# Substitutions in a minibinder against a DUF1883 domain-containing protein

The target is a DUF1883 domain-containing protein.

Target sequence: MSVKIPYAYSNGTLSVEVRLKHAADVFLVDTVNYHKYQKGERFKYYGGHYTRTPVRITVSGVGNWYLIVQGSEYEYRFY

Starting binder: DNDDDPDPNKERTLWPKGSKIIVLKGITYILRLWVDEKDRPVMVTFHDIKTGDIIPKSYKKNAKIRRWIRRLLRKVGLI

Here is the predicted structure of the unmutated complex.
């Protein structure tokens, strides 16, 4: 089983604000693509590598979205 | 703006370029290289050899670590 990562349910539109201590990778992925990422399969995401903070990502649709941050300590808020 | 940070609201895709079994400090991993649509290296992930699940390793993205990972990728033939 994977370690727990931040996620939230979208009922139409979901946003996340991520505040990074250092430059880092920030990916927001839906459930299907989260499983593809875990399995090493081609996956779709929003985000990328950021040197500025805060990072704000907005996605549309109904369903769960998972936040993946690599390379820095961070704080986050879904809204 | 003119910063280098990517547009957080643009959907992007990562492709698995390849993987190799490696041993680091006596532990066996699957090392996976991820590339973008232009076949440019974007990130690496480490996976449990038995389950295939991503191992949550905290690797700082500094210049020394990036150089070490690039040399490892060349050694195993992924780049």
């Amino acid at each position: 089983m994977s370690v727990k990562i931040p996620y939230a349910y979208s009922n139409g539109t979901l946003s996340v604000e991520v505040r990074l201590k250092h430059a880092a990778d920030v990916f927001l992925v839906d459930t299907v693509n989260y499983h593809k990422y875990q399995k090493g399969e081609r996956f779709k995401y929003y985000g990328g590598h950021y040197t500025r903070t805060p990072v704000r990502i907005t996605v549309s649709g109904v369903g769960n979205w998972y936040l993946i941050v690599q390379g820095s300590e961070y704080e986050y808020r879904f809204y | 703006d003119n910063d280098d940070d990517p547009d957080p609201n643009k959907e992007r895709t990562l492709w698995p370029k390849g993987s190799k079994i490696i041993v680091l400090k006596g532990i066996t991993y699957i090392l996976r290289l991820w590339v973008d649509e232009k076949d440019r290296p974007v990130m690496v992930t480490f996976h449990d050899i038995k389950t295939g699940d991503i191992i949550p390793k905290s690797y700082k993205k500094n210049a020394k670590i990036r150089r070490w990972i690039r040399r490892l990728l060349r050694k195993v033939g992924l780049i």

Every structure and every effect on binding here comes from computation, not experiment.

## Round 1: binder Leu14

Tell me whether changing leucine 14 to alanine leaves predicted binding better or worse than in the starting design, our first baseline.

Result: Neither; modelled binding looks about equal, so the baseline stays.

Leu14, on the binder's first strand, forms a backbone hydrogen bond with target Phe43 and rests against target Phe43 and Tyr45. Alanine keeps all of this, suggesting that a small side chain suffices.

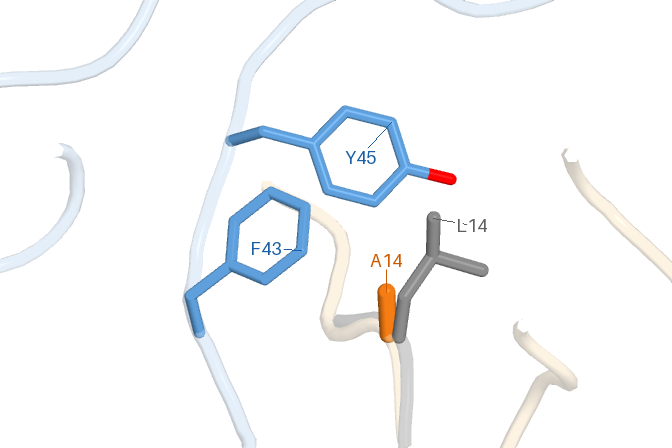
Leucine 14 to alanine, with the old side chain gray, the new one orange, and target Phe43 and Tyr45 blue. Only one of the repeated predictions is pictured each time, with dashes for its possible hydrogen bonds; only those that persist from model to model count as bonds in the text.

## Round 2: binder Trp34

Would changing tryptophan 34 to valine strengthen the binder's predicted grip?

Result: No, it greatly weakens the predicted grip.

From the second strand, tryptophan spreads across target Tyr37, Gly40, Glu41 and Phe43. Valine only grazes Phe43, and binder Met43 also loses contact with that ring. This patch probably needs more surface than valine can offer.

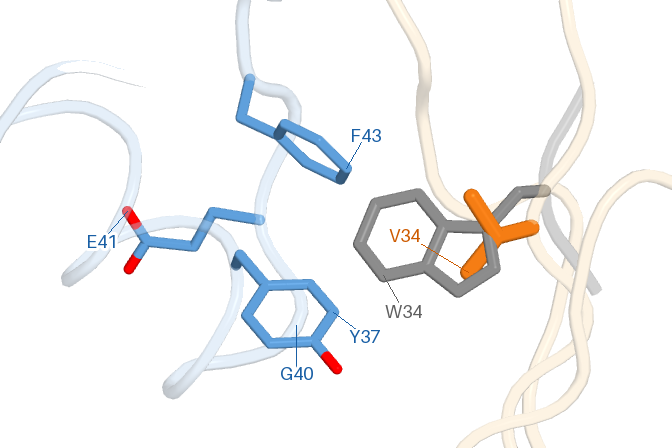
Tryptophan 34 to valine, beside target Tyr37, Gly40, Glu41 and Phe43.

## Round 3: binder Leu14

May I ask whether changing leucine 14 to tyrosine reduces the binder's modelled hold?

Result: Yes, the modelled hold is sharply reduced.

Tyrosine retains leucine's contacts with target Phe43 and Tyr45, while binder Met43 loses its packing against target Tyr37 and Phe43. Since alanine is tolerated, a reasonable inference is that a large ring crowds this aromatic surface.

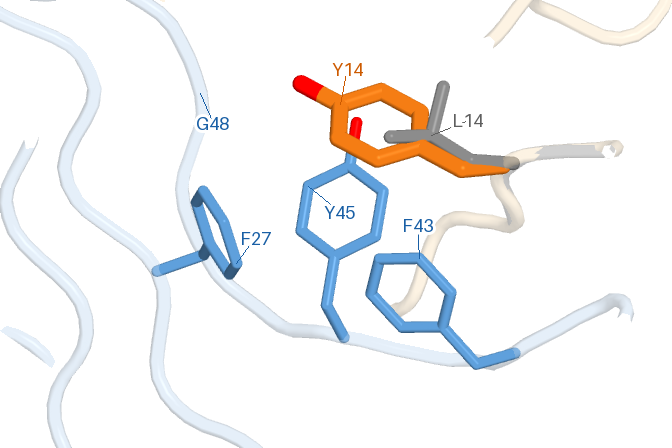
Leucine 14 to tyrosine, with target Phe27, Phe43, Tyr45 and Gly48.

## Round 4: binder Glu11

Does changing glutamate 11 to tryptophan reduce predicted binding?

Result: Yes, predicted binding falls steeply.

Glu11 sits in the loop before the first strand, against target Lys44 and Tyr46, where its negative charge may suit the lysine. The tryptophan variant cannot be placed reliably on the target, so its contacts, and the cause of the loss, remain uncertain.

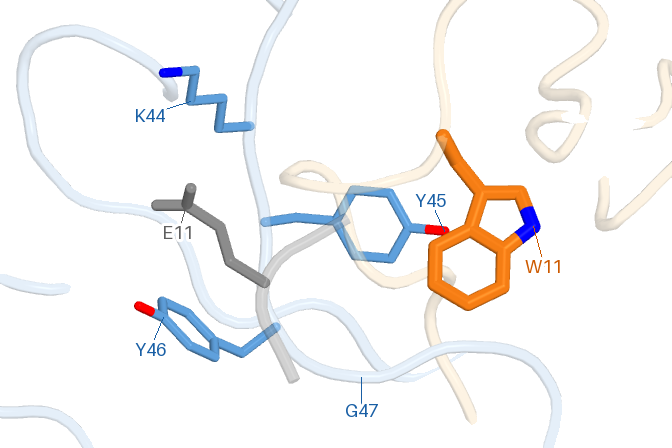
Glutamate 11 to tryptophan, with the variant overlaid on the earlier pose near target Lys44, Tyr45 and Tyr46.

## Round 5: binder Pro16

Is computed binding better after changing proline 16 to tryptophan, or not?

Result: It is not; computed binding is far worse.

This first-strand proline nestles against target Gly40, Glu41 and Arg42. Tryptophan, despite its size, meets only Gly40. Its bulky, rigid rings may be hard to accommodate beside this target loop.

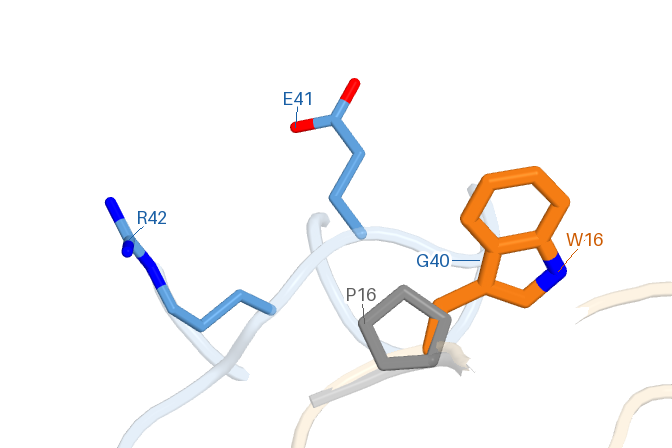
Proline 16 to tryptophan, beside target Gly40, Glu41 and Arg42.

## Round 6: binder Arg32 and Tyr59

Tell me whether changing arginine 32 to glutamate and tyrosine 59 to arginine leaves predicted binding better or worse than the baseline.

Result: Worse, by the prediction.

On the second strand, Arg32 leans on target Gly40, which glutamate hardly reaches. Loop residue Tyr59 only brushes target Gly71, whereas arginine there hydrogen-bonds to the backbone of target Val69 and Ser72 and packs against Ser72. New hydrogen bonds evidently do not guarantee a gain, though neither substitution can be blamed alone.

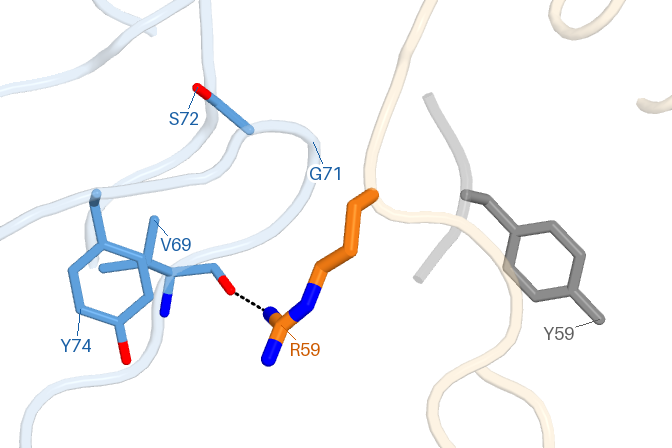
Tyrosine 59 to arginine, with the old binder overlaid on the new pose near target Val69, Gly71 and Ser72.

## Round 7: binder Lys10 and Asp53

Would changing lysine 10 to arginine and aspartate 53 to asparagine strengthen the modelled grip?

Result: Yes, modelled binding strengthens, and both substitutions enter the baseline.

Loop position 10 stays positive and only skims target Tyr45 and Tyr46. Position 53, on the fourth strand, loses its charge and trades faint contact with target Met1, Ser2 and Gln38 for faint contact with Val3.

Elsewhere, binder Ile55, Pro56 and Lys61 gain packing against target Gln70, Phe27 and His49, respectively, while binder Pro6, Arg12 and Met43 give up contacts. The benefit may be indirect, and belongs to the pair.

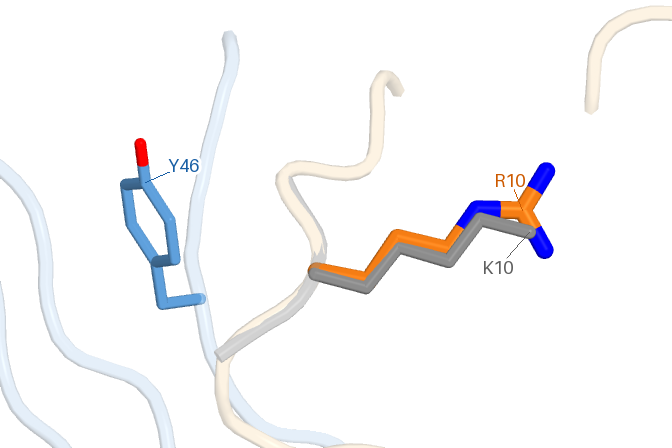
Lysine 10 to arginine, near target Tyr46.

## Round 8: binder Lys57

If I may ask, does changing lysine 57 to leucine reduce the predicted hold?

Result: No, the predicted hold becomes firmer, and Leu57 joins the baseline.

This fourth-strand lysine lies at the fringe of target Asp25 and Gln70; leucine only grazes Gln70. Binder Asp5, Leu14 and Trp34 gain packing against target Arg52, Phe27 and Tyr37, respectively, while the contacts gained in round 7 disappear. Leucine may help the binder settle differently, but its own contacts do not explain the gain.

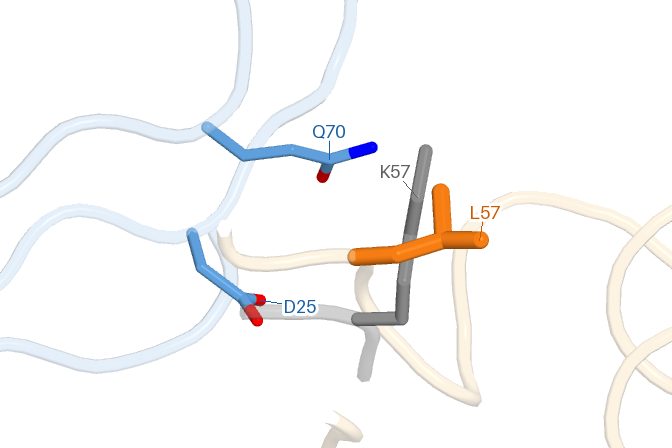
Lysine 57 to leucine, near target Asp25 and Gln70.

## Round 9: binder Glu11 and Pro16

Does changing glutamate 11 to arginine and proline 16 to glutamate reduce computed binding?

Result: Yes, computed binding drops greatly.

Arginine still lies against target Lys44 and Tyr46, but brings a positive charge beside the lysine. Glutamate at 16 exchanges proline's fit against target Gly40, Glu41 and Arg42 for a slight touch on Gly40. Charge repulsion, a poor fit at that loop, or both could be responsible.

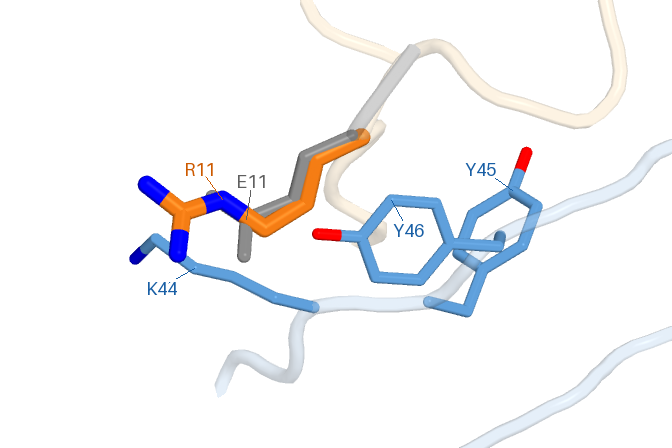
Glutamate 11 to arginine, with target Lys44, Tyr45 and Tyr46.

## Round 10: binder Asp4

Is predicted binding better after changing aspartate 4 to proline, or not?

Result: Not better; the prediction is essentially unchanged, and Asp4 stays.

In the binder's opening loop, Asp4 rests on target Thr51, whereas proline finds no lasting contact. Binder Asp5 loses its backbone hydrogen bond to target His49, but binder Lys60 gains one, and binder Pro6 adds packing. These exchanges may cancel out.

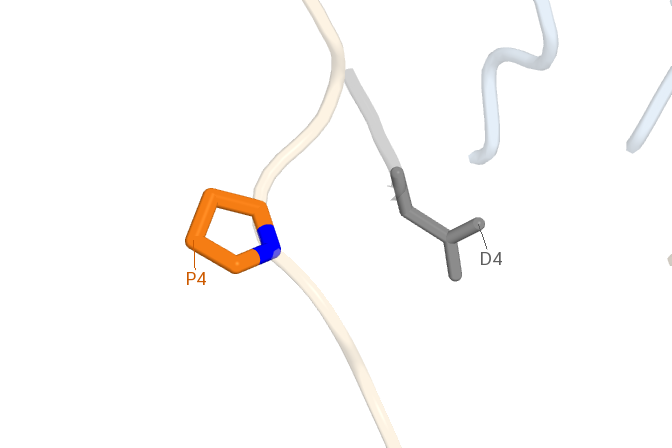
Aspartate 4 to proline, with the old binder overlaid on the new pose and no target residue near enough to draw.

## Round 11: binder Thr51

Tell me whether changing threonine 51 to serine makes modelled binding better or worse.

Result: Neither; modelled binding is about level with the baseline, which stands.

This binder loop residue only brushes target Ser2 and Val3, and serine still brushes Val3. The substitution keeps the hydroxyl and removes a methyl group that apparently contributes little at this edge.

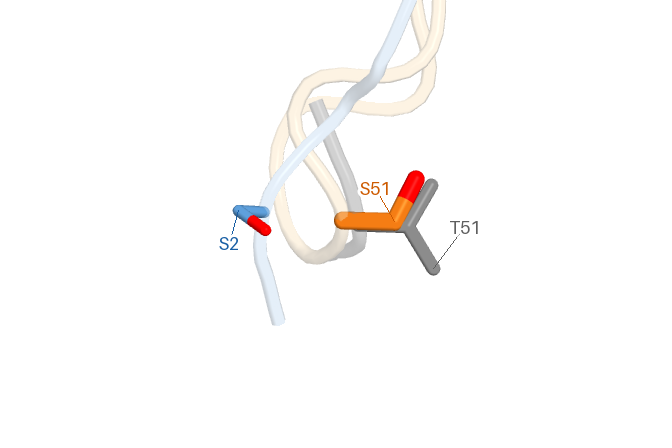
Binder threonine 51 to serine, near target Ser2.

## Round 12: binder Arg32 and Asn53

Would changing arginine 32 to serine and asparagine 53 to isoleucine strengthen the predicted grip?

Result: No, predicted binding stays roughly where it is, and neither is kept.

Serine gives up arginine's contact with target Gly40. Binder Asn53 packs against target Val3 in the current baseline, and isoleucine does likewise. Both positions seem tolerant, although a hydrophobic gain at 53 could mask a loss at 32.

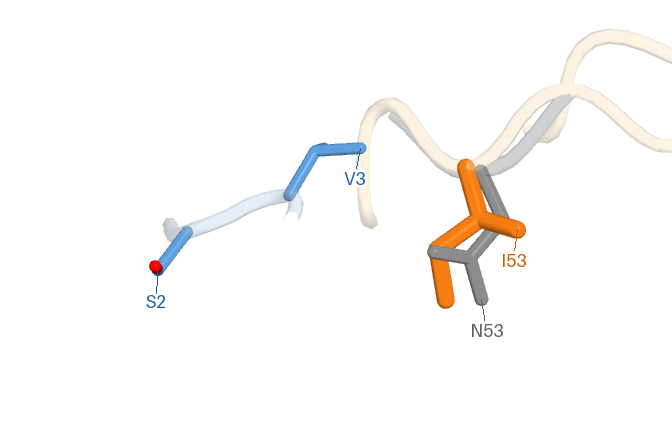
Asparagine 53 to isoleucine, beside target Ser2 and Val3.

## Round 13: binder Ile54

May I ask whether changing isoleucine 54 to arginine reduces the computed hold?

Result: Yes, the computed hold is greatly reduced.

From the fourth strand, Ile54 presses against Tyr37 and Gln38 in the target's helix. Arginine leaves Gln38, and both packs against and hydrogen-bonds to target Tyr37 and Gln70. Meanwhile, binder Ser58 and Asp5 lose hydrogen bonds to target Asp25 and His49, respectively. A compact hydrophobic side chain probably suits this site better than a long, charged one.

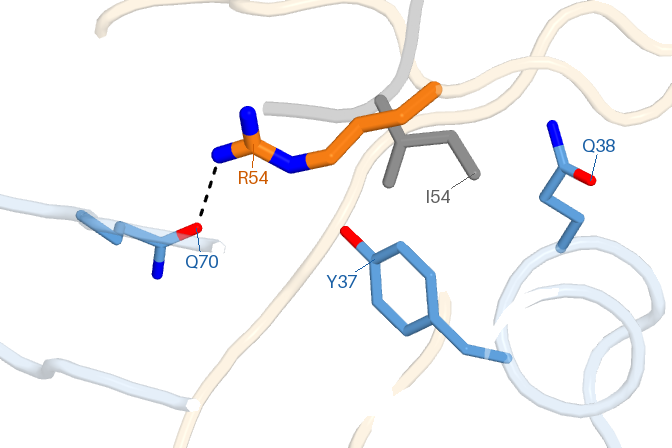
Isoleucine 54 to arginine, with target Tyr37, Gln38 and Gln70.

## Round 14: binder Pro16

Does changing proline 16 to leucine reduce predicted binding?

Result: No, predicted binding holds about steady, and the baseline keeps proline.

Leucine retains packing against target Gly40 but loses Glu41 and Arg42, just as tryptophan does. Those missing contacts alone therefore cannot explain round 5; tryptophan's size or shape is the likelier problem.

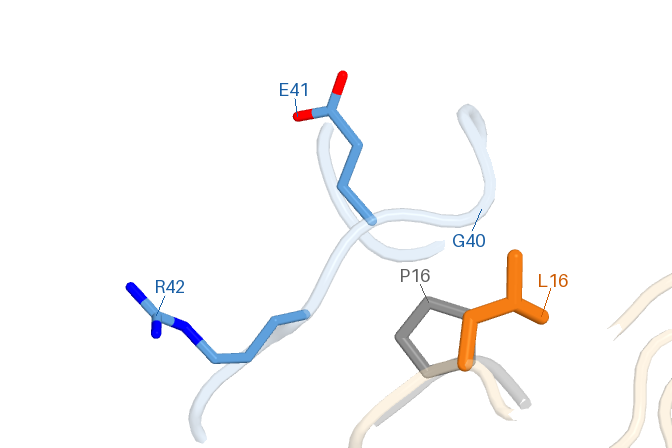
Proline 16 to leucine, beside target Gly40, Glu41 and Arg42.

## Round 15: binder Glu11

Is modelled binding better after changing glutamate 11 to isoleucine, or not?

Result: It is not; modelled binding is worse.

Isoleucine still meets target Lys44 and Tyr46, but binder Leu14 loses contact with target Phe27. Removing the negative charge may matter, or branching close to the backbone may sit awkwardly in this loop.

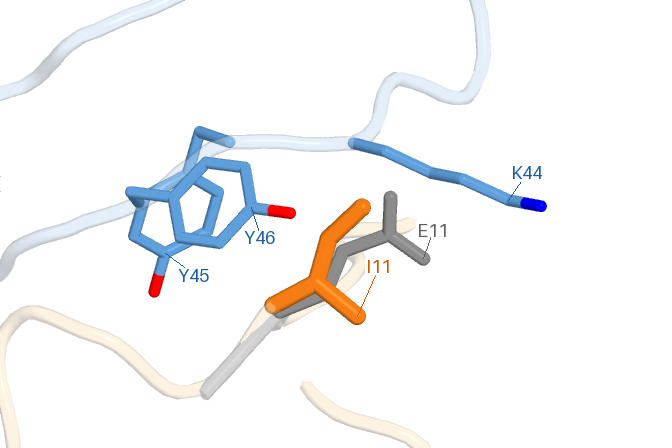
Glutamate 11 to isoleucine, with target Lys44, Tyr45 and Tyr46.

## Round 16: binder Glu11 and Arg32

Tell me whether changing glutamate 11 to leucine and arginine 32 to tyrosine leaves predicted binding better or worse.

Result: Neither; the prediction looks about equal, and the baseline remains.

Leucine keeps glutamate's contacts with target Lys44 and Tyr46 and adds Tyr45. Tyrosine at 32 stays against target Gly40 and adds a hydrogen bond to the backbone of target Lys39. So a negative charge at 11 is not indispensable: leucine may fit better than isoleucine, or the tyrosine may offset a loss.

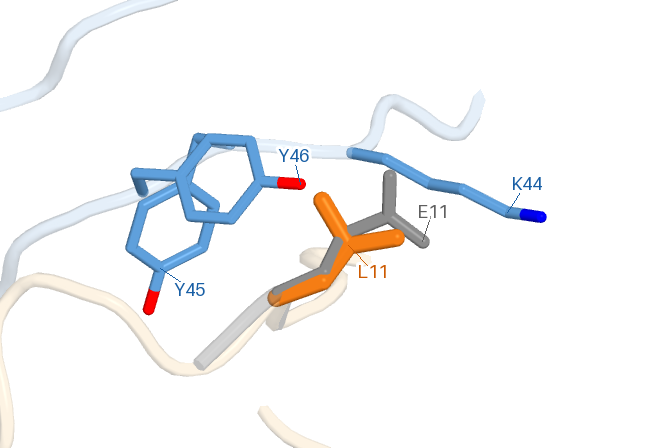
Glutamate 11 to leucine, with target Lys44, Tyr45 and Tyr46.

## Round 17: binder Asp5 and Pro8

Would changing aspartate 5 to isoleucine and proline 8 to lysine strengthen the modelled grip?

Result: No, modelled binding stays about the same, and neither is adopted.

In the opening loop, Asp5 hydrogen-bonds to target His49, Thr51 and Arg52, while Pro8 lies against target Arg56 and Ile57. Isoleucine makes no stable contact, and lysine merely skims target Gly47. Losing so much contact at no clear cost suggests that this stretch contributes less than its appearance implies.

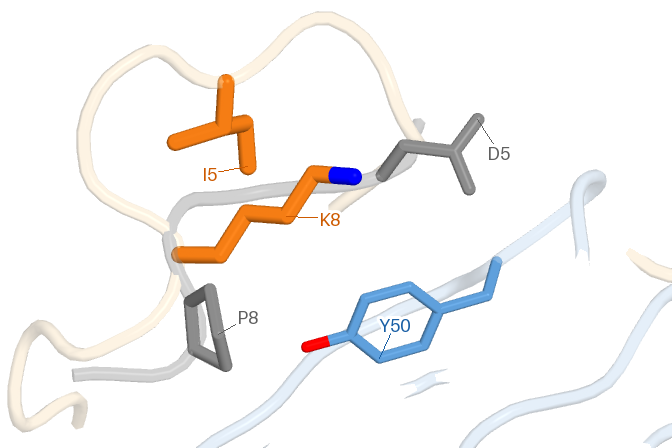
Aspartate 5 to isoleucine and proline 8 to lysine, with the old binder overlaid on the new pose near target Tyr50.

## The resulting design

The best design is the baseline from round 8, carrying lysine 10 to arginine, aspartate 53 to asparagine and lysine 57 to leucine. It is predicted to bind far better than the start, and its interface is modelled with confidence.

Final binder: DNDDDPDPNRERTLWPKGSKIIVLKGITYILRLWVDEKDRPVMVTFHDIKTGNIIPLSYKKNAKIRRWIRRLLRKVGLI

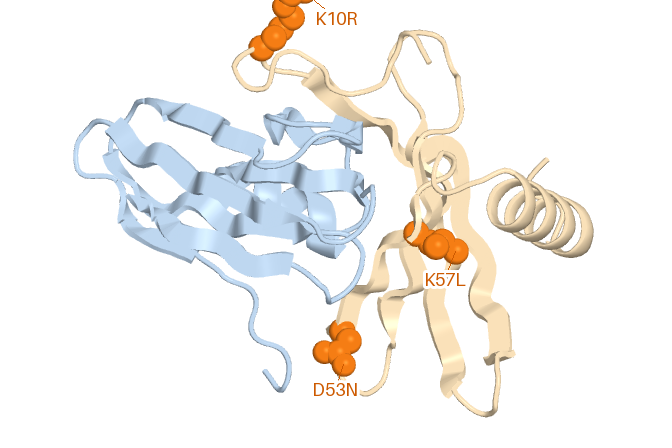
The final complex, with the target pale blue, the binder pale orange and the side chains that differ from the start as orange spheres.

## What this target wants from a binder

The predictions favor a binder strand whose backbone pairs with target Tyr45 and Phe43, here through binder Arg12 and Leu14. Around target Tyr37, they favor a broad aromatic side chain at binder position 34 and a compact hydrophobic one at 54; avoid valine at the former and arginine at the latter.

Along the binder's pairing strand, they favor modest size: leucine or alanine at 14, and proline or leucine at 16, with no large aromatic rings. Glutamate is the best-supported choice at binder position 11. Tryptophan and isoleucine fare worse there, while leucine is tolerated and arginine disfavored, each tested only alongside another substitution.

The predicted gains come from the binder's margins, with leucine at 57 and the pair of Arg10 and Asn53, while its positions 4, 5, 8 and 51 appear forgiving. Overall, the predictions favor preserving the central packing and adjusting its surroundings over simply adding hydrogen bonds.